The starting design is a nanobody set against a DUF3617 family protein from an unclassified Brevundimonas. All structures and binding effects described here come from computation, and none has been measured in a laboratory.

Target sequence: MRFLPLMIAASGALALTACSQADRKDAGEPVEATASESGAPITTADFPSPRAGLWRTTTVRDGGEPEIETRCEGPAKPFETPEAMEGCTDTASRIPGGVRFDRKCMADGKPASLSITMTGDFKTRANMNMDYKATLPNGETVESSERGQSVYLGPCAAGQAPGVVEDGQE

Starting nanobody: EVQLVESGGGLVQPGGSLRLSCAASGGDSNLYNVGWFRQAPGKEREFVAAIQSLVLLIAYADSVKGRFTISADNSKNTAYLQMNSLKPEDTAVYYCAKRKGSRRFDWGQGTLVTVSS

Backbone model:
């Protein structure tokens, strides 16, 4: 299972979004522990997972056109931490409303960084943002961003398998 | 300008394996940010897998997760897609793409994969 942003994908993004066009029926429970301050160390094991059910996600990559996708999310699974990489330092931290993962690397003497933030209650609304920046060996800088907002739509249809919902193409 | 050449496609039985390669050459030929896409007959092109090798960010489409593995050898400017447990629905032309921005890509010519008994 993968919920990490698809920073190089053209379509089919897996980012979670929360939209101002939330459902008429807010089925969300009060958010339990969202106003955490930075303090005690955490790991990615403390990161939230989306509630099982249907989620509509709106993703904007690099300030481009919004892409909308509906997914049936299965039972909650742990956050998949990016595979460890030599030359990088990974940190996980609490931020207002959620959590943050940072990876900072030096590859051939050039800096590269990845930042992922996850905010919201993950029961009715969730935001997932990703920022990547690197200096290539030739000195050129490349950047990418994804801004994802997800809204819970309710249970999946009976018998619906987890994954992208084809009927959501409309 | 960069040129991308895919190879390794062919005919294989269900449950079989293939390894695709994407070799970059020419101008700016690094593959630090590279992906695989596929287009089945009568369908739109869809994302398969992607890797950003400078921070080791890897993503897969749900339909291939656990069966396909993307990798890159930056010393050879080559990316790979190892495809295992192939199914008839994996039949498509597979394209390598180097990402240059949000929707800006350099594309290869594609390699045909046919999964049929």
């Amino acid at each position: 299972m993968r919920f990490l942003p698809l920073m190089i994908a053209a379509s089919g993004a897996l980012a979670l979004t929360a939209c101002s066009q939330a459902d008429r029926k807010d089925a969300g429970e009060p958010v339990e522990a969202t106003a955490s301050e930075s303090g005690a160390p955490i790991t990615t094991a403390d990161f939230p997972s989306p509630r099982a059910g249907l989620w509509r996600t709106t993703t904007v990559r690099d300030g481009g056109e919004p892409e909308i996708e509906t997914r049936c999310e299965g039972p909650a699974k742990p956050f998949e931490t990016p595979e460890a990489m030599e030359g990088c330092t990974d940190t996980a931290s609490r931020i207002p409303g959620g959590v943050r993962f940072d990876r900072k690397c030096m590859a051939d003497g050039k800096p590269a960084s990845l930042s992922i933030t996850m905010t919201g209650d993950f029961k009715t609304r969730a935001n997932m943002n990703m920022d990547y920046k690197a200096t290539l060996p030739n000195g050129e800088t490349v950047e990418s961003s994804e801004r994802g907002q997800s809204v819970y739509l309710g249970p999946c249809a009976a018998g619906q398998a987890p994954g992208v919902v084809e009927d959501g193409q409309e | 300008e960069v040129q991308l050449v895919e190879s390794g496609g062919g005919l294989v039985q269900p449950g079989g394996s293939l390894r695709l390669s994407c070799a970059a050459s020419g101008g700016d030929s690094n593959l630090y940010n590279v992906g695989w896409f596929r287009q089945a007959p009568g369908k739109e092109r869809e994302f398969v897998a992607a890797i950003q090798s400078l921070v080791l960010l890897i993503a897969y489409a749900d339909s291939v997760k656990g069966r396909f593995t993307i990798s890159a050898d930056n010393s050879k400017n080559t990316a790979y897609l190892q495809m295992n447990s192939l199914k008839p629905e994996d039949t498509a032309v597979y394209y390598c793409a180097k990402r240059k921005g949000s929707r800006r890509f350099d594309w290869g010519q594609g390699t045909l994969v046919t999964v049929s008994s």

Residues are numbered sequentially along each chain, without antibody-specific numbering. In the binder's CDR2, Val55 lies against target Ala112, Ser113 and Leu114, flanked by two leucines that also touch the target. CDR1 rests on target Leu136 and Pro137. In CDR3, Arg99 and Arg103 form salt bridges with target Asp62 and Glu67. Each step mutates the incumbent, the best design so far, and is judged against it.

## Step 1: Positions 53 and 58

In CDR2, binder Ser53 grazes target Met85, and Ile58 has no steady contact. What comes of changing serine 53 to isoleucine and isoleucine 58 to glutamate?

Result: The predicted effect is negative. The binder shifts, Ile53 still only grazes Met85, and Glu58 sits near target Glu83, where repulsion may contribute.

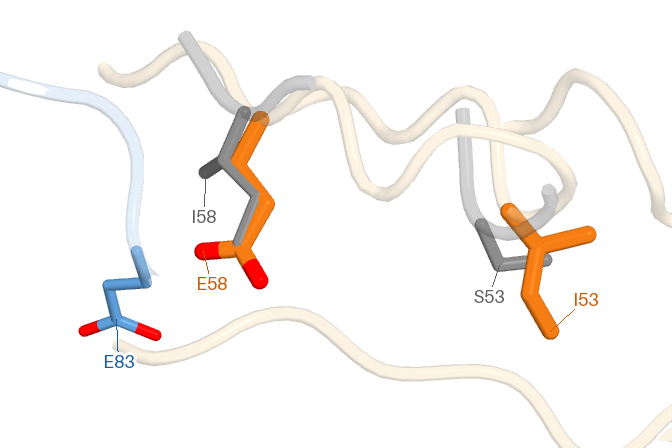
Isoleucine 58 to glutamate and serine 53 to isoleucine near target Glu83, with old side chains gray, new ones orange and target residues blue. Here and below, any dashes link polar atoms that lie close in one sampled model; only those that persist from model to model count as bonds in the text.

## Step 2: Positions 50 and 56

Binder Ala50 has no steady partner, while Leu56 lies against target Glu83 and Met85. How does the design fare with alanine 50 to arginine and leucine 56 to isoleucine?

Result: The pair is predicted to be very harmful. No reliable binding arrangement emerges, and either mutation could be responsible.

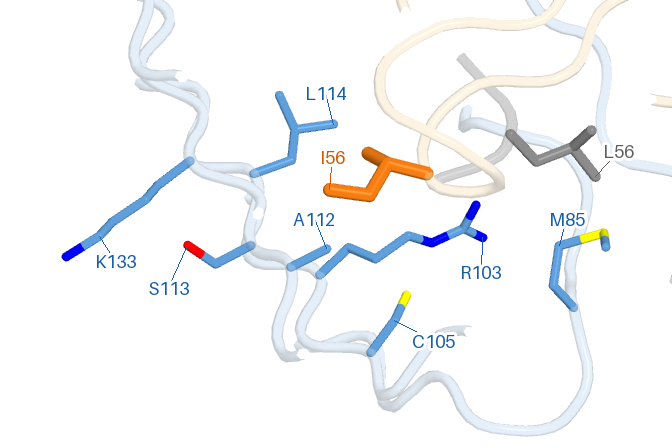
Leucine 56 to isoleucine, with target Met85, Arg103 and Leu114.

## Step 3: Positions 32 and 102

Tyr32 in CDR1 touches target Leu136 and Pro137, and Ser102 in CDR3 touches target Asp62. What about tyrosine 32 to histidine with serine 102 to asparagine?

Result: The predicted effect is positive, and both mutations enter the incumbent. His32 meets target Val142, while Asn102 only brushes Asp62. The binder resettles, bringing its Phe37 onto target Leu6 and its Leu54 onto target Ala134. This new seating may explain the gain, which neither mutation can claim alone.

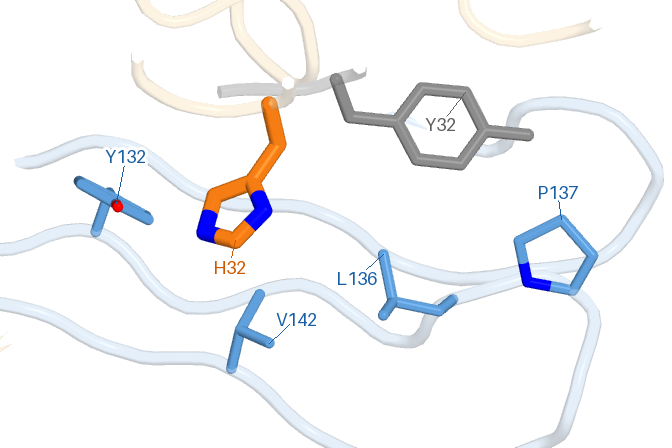
Tyrosine 32 to histidine, with target Tyr132, Leu136, Pro137 and Val142.

## Step 4: Positions 30 and 103

Asn30 in CDR1 skims target Leu136, and the binder's Arg103 now rests on target Gly64. What follows from asparagine 30 to aspartate and arginine 103 to leucine?

Result: Together they are predicted to be harmful. The binder moves, and neither new residue holds a contact. Losing a positive charge near an acidic stretch of the target is one possible cause.

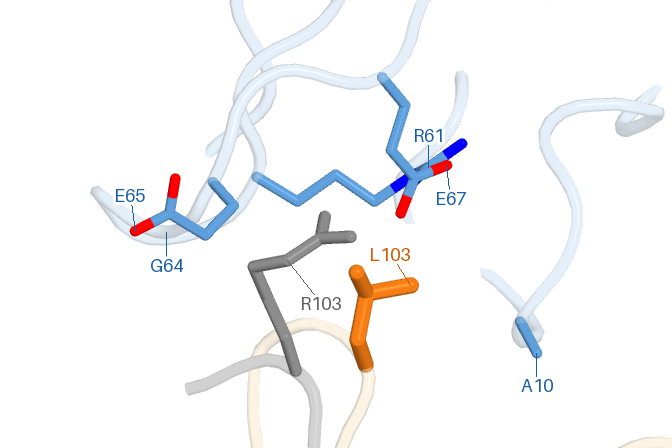
Arginine 103 to leucine, with target Gly64, Glu65 and Glu67.

## Step 5: Position 58

Binder Ile58 still has no steady partner. Does isoleucine 58 to valine, one carbon smaller, matter?

Result: It does, and the predicted effect is negative. Val58 also lacks contacts, but the binder shifts and its Phe37 leaves target Leu6. Isoleucine may support the loop's shape indirectly.

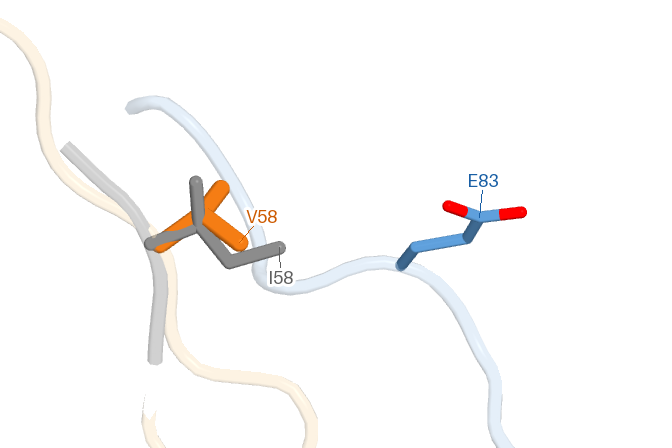
Isoleucine 58 to valine near target Glu83.

## Step 6: Positions 50 and 55

Binder Ala50 grazes target Leu6. Val55 sits on target Ala112, Ser113 and Leu114, its backbone hydrogen-bonded to target Arg103. How do alanine 50 to tyrosine and valine 55 to glutamate fare?

Result: The predicted effect is strongly negative, leaving no dependable model of the complex. Both side chains grow, so crowding at either position is plausible.

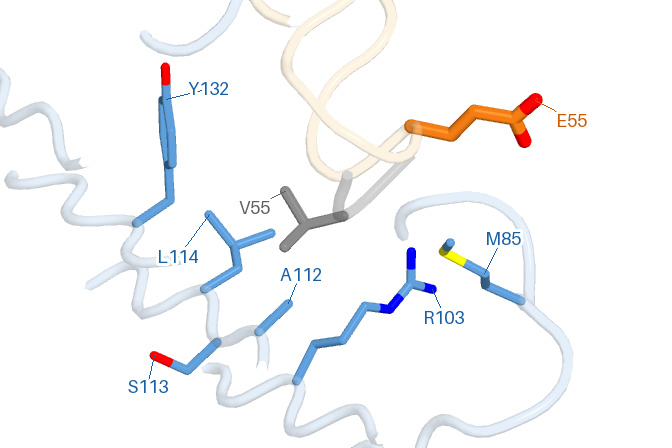
Valine 55 to glutamate laid onto the earlier pose, with target Arg103, Ala112, Ser113 and Leu114.

## Step 7: Position 102

Binder Asn102 only brushes target Asp62. What does asparagine 102 to alanine do?

Result: This mutation is predicted to be harmful. Ala102 meets target Thr59 as the binder repositions. Binder Leu56 and Leu57 gain contacts, but Leu56 leaves target Glu83, Phe37 leaves target Leu6, and framework Asp62 loses its salt bridge to target Arg71. These distant losses may outweigh the gains.

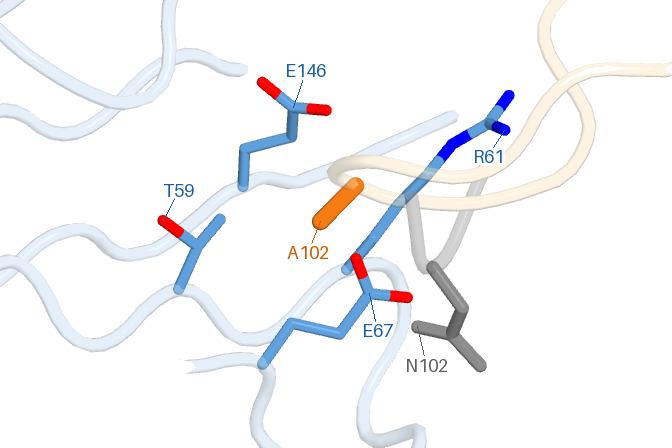
Asparagine 102 to alanine, the old binder laid onto the new pose, with target Thr59, Arg61 and Glu67.

## Step 8: Positions 52 and 56

In CDR2, Gln52 leans on target Tyr132, and Leu56 on target Glu83 and Met85. What happens with glutamine 52 to tyrosine and leucine 56 to isoleucine?

Result: A large negative effect is predicted, and the binder's placement becomes uncertain. Ile56 also features in step 2, which makes it a suspect, but it is never tested alone.

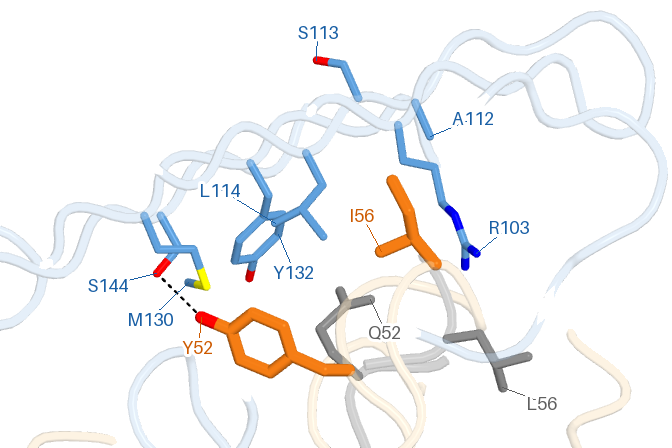
Leucine 56 to isoleucine and glutamine 52 to tyrosine, with target Leu114, Tyr132 and Ser144.

## Step 9: Position 56

Binder Leu56 retains its contacts with target Glu83 and Met85. How does leucine 56 to tyrosine compare?

Result: The predicted effect is negative. Tyr56 keeps Met85 but trades Glu83 for target Cys88, and binder Val55 and Leu57 pick up target Tyr132 and Pro82. The rigid ring may push the loop into a poorer position.

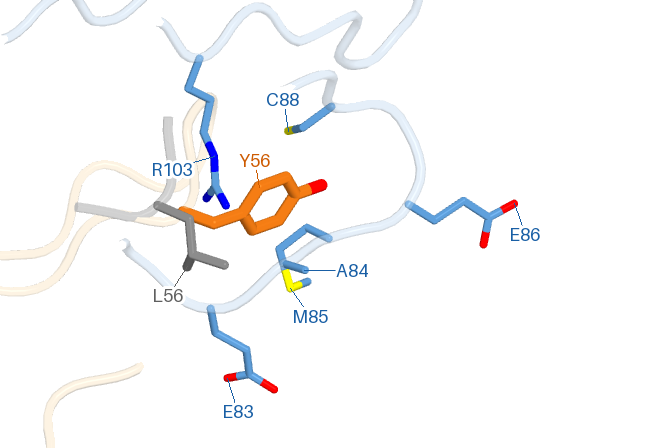
Leucine 56 to tyrosine, with target Glu83, Met85 and Cys88.

## Step 10: Position 52

Binder Gln52 lies against target Tyr132. What about glutamine 52 to asparagine, the same amide on a shorter stem?

Result: Shortening it is predicted to be very harmful, and no trustworthy pose remains. The position may need a longer, more flexible side chain.

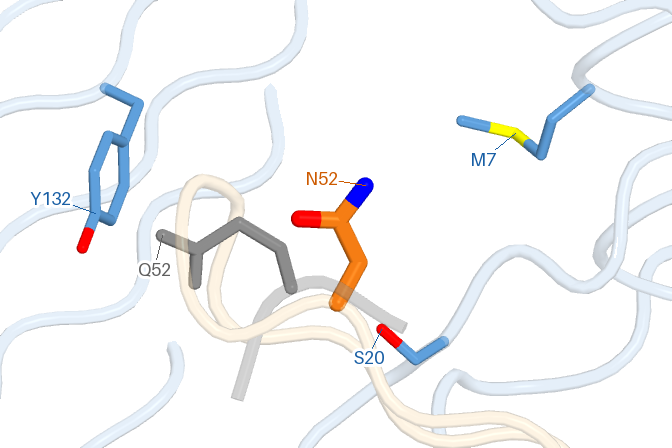
Glutamine 52 to asparagine, with target Met7, Ser20 and Tyr132.

## Step 11: Position 55

Binder Val55 covers target Ala112, Ser113 and Leu114. What does valine 55 to tyrosine bring?

Result: The predicted effect is sharply negative, with no clear placement on the target. The ring is probably too bulky for this spot.

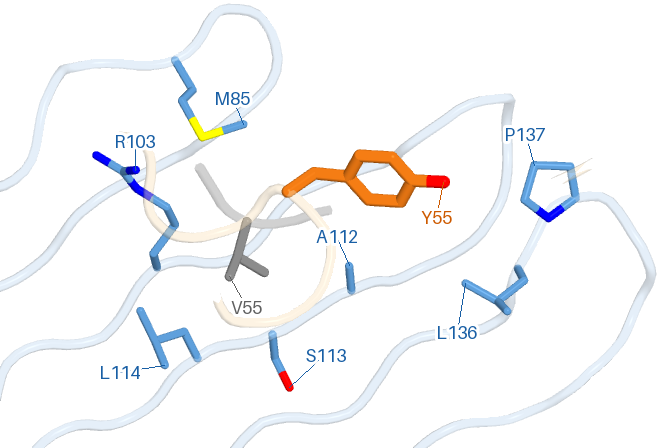
Valine 55 to tyrosine, with target Met85, Arg103 and Leu114.

## Step 12: Position 56

With binder Leu56 still against target Glu83 and Met85, what is the effect of leucine 56 to aspartate?

Result: Aspartate is predicted to be highly harmful, and the complex cannot be modelled reliably. It likely faces repulsion from Glu83 while offering Met85 little nonpolar surface.

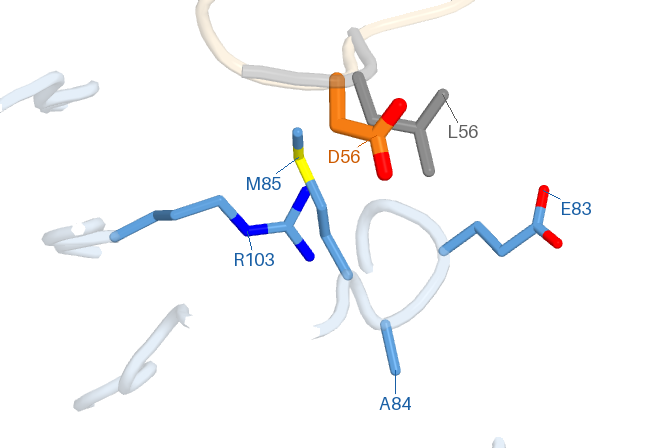
Leucine 56 to aspartate laid onto the earlier pose, with target Glu83, Ala84 and Met85.

## Step 13: Position 56

Starting again from binder Leu56 on target Glu83 and Met85, how does leucine 56 to arginine fare?

Result: The mutation is predicted to be helpful and joins the incumbent. Arg56 keeps both contacts and hydrogen-bonds to the backbone of target Ala84. Its flexible stem probably replaces leucine's packing, while its charge suits the acidic surroundings. Binder Gln52 gains target Ile8 and Ser144, and Phe37 gains target Leu4, though Leu54 leaves target Ala134.

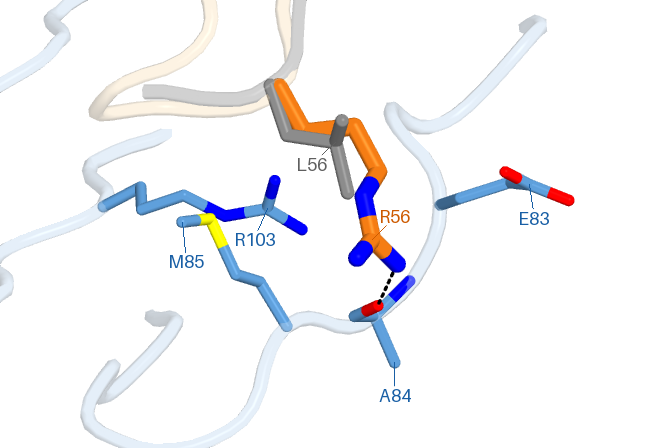
Leucine 56 to arginine, with target Glu83, Ala84 and Met85.

## Step 14: Position 52

Binder Gln52 now touches target Ile8 and Tyr132 and hydrogen-bonds to target Ser144. What comes of glutamine 52 to lysine?

Result: The predicted effect is positive, so the incumbent takes Lys52. It keeps Tyr132 and the Ser144 bond, consistent with a need for flexible reach. The binder shifts, losing contacts with target Leu6, Ile8 and Ala9, while its Leu57 finds target Leu14. These contacts do not clearly explain the gain.

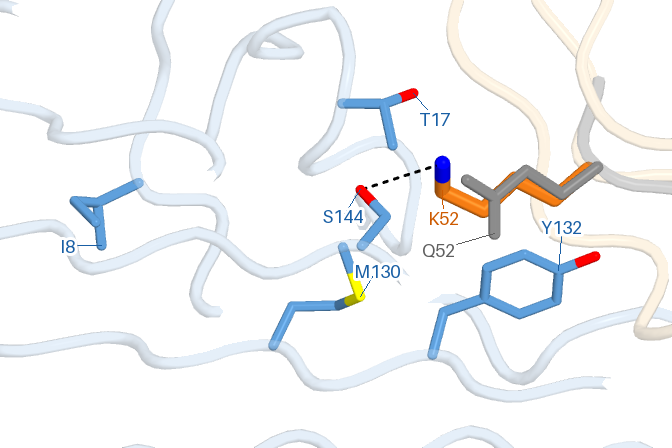
Glutamine 52 to lysine, with target Ile8, Tyr132 and Ser144.

## Step 15: Position 55

Binder Val55 now touches target Tyr132 as well as Ala112, Ser113 and Leu114, and keeps its backbone bond to target Arg103. What does valine 55 to leucine do?

Result: A strongly negative effect is predicted. Leu55 keeps those contacts and adds packing against target Arg103 and Cys105, but the binder shifts and its Leu57 loses target Leu14 and Met130. Even one extra carbon seems to unseat the loop.

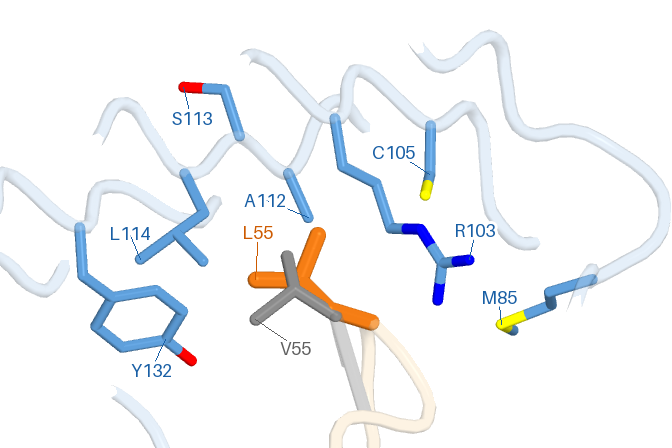
Valine 55 to leucine, with target Arg103, Cys105, Leu114 and Tyr132.

## What the target wants

The best design is the incumbent from step 14, carrying His32, Lys52, Arg56 and Asn102. It is predicted to be far better than the start, with a confidently modelled interface.

Final nanobody: EVQLVESGGGLVQPGGSLRLSCAASGGDSNLHNVGWFRQAPGKEREFVAAIKSLVRLIAYADSVKGRFTISADNSKNTAYLQMNSLKPEDTAVYYCAKRKGNRRFDWGQGTLVTVSS

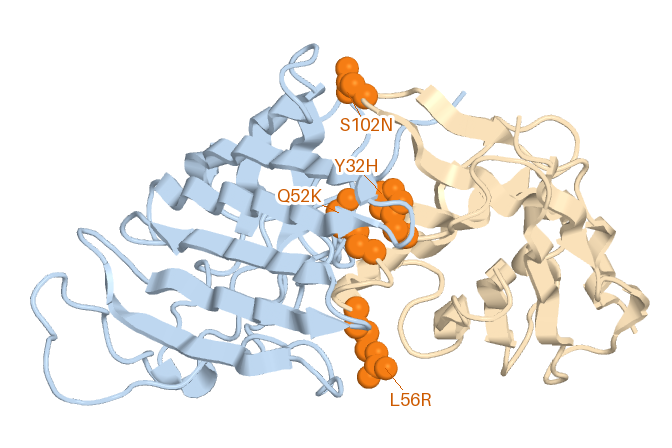
The final complex, with the target pale blue, the binder pale orange and side chains that differ from the start as orange spheres.

The predictions favor an interface centered on CDR2. Binder position 55 suits a compact valine against target Ala112, Ser113 and Leu114, beside Leu57 on target Leu14, Leu114 and Met130. Position 52 suits a long, flexible hydrogen-bond donor, best of those tried lysine, reaching target Tyr132 and Ser144. Position 56 suits arginine, which combines packing and hydrogen bonding along target Glu83, Ala84 and Met85.

Around this core, the predictions favor His32, which ends up bonded to target Tyr132 and against Leu136 and Val142, together with Asn102. The modelled interface also has salt bridges from binder Arg99, Arg103, Asp62 and Lys65 to target Asp62, Glu67, Arg71 and Glu80, respectively.

They disfavor enlarging position 55, shortening 52, placing aspartate or tyrosine at 56, and trimming Ile58 or Asn102, however little those two seem to touch.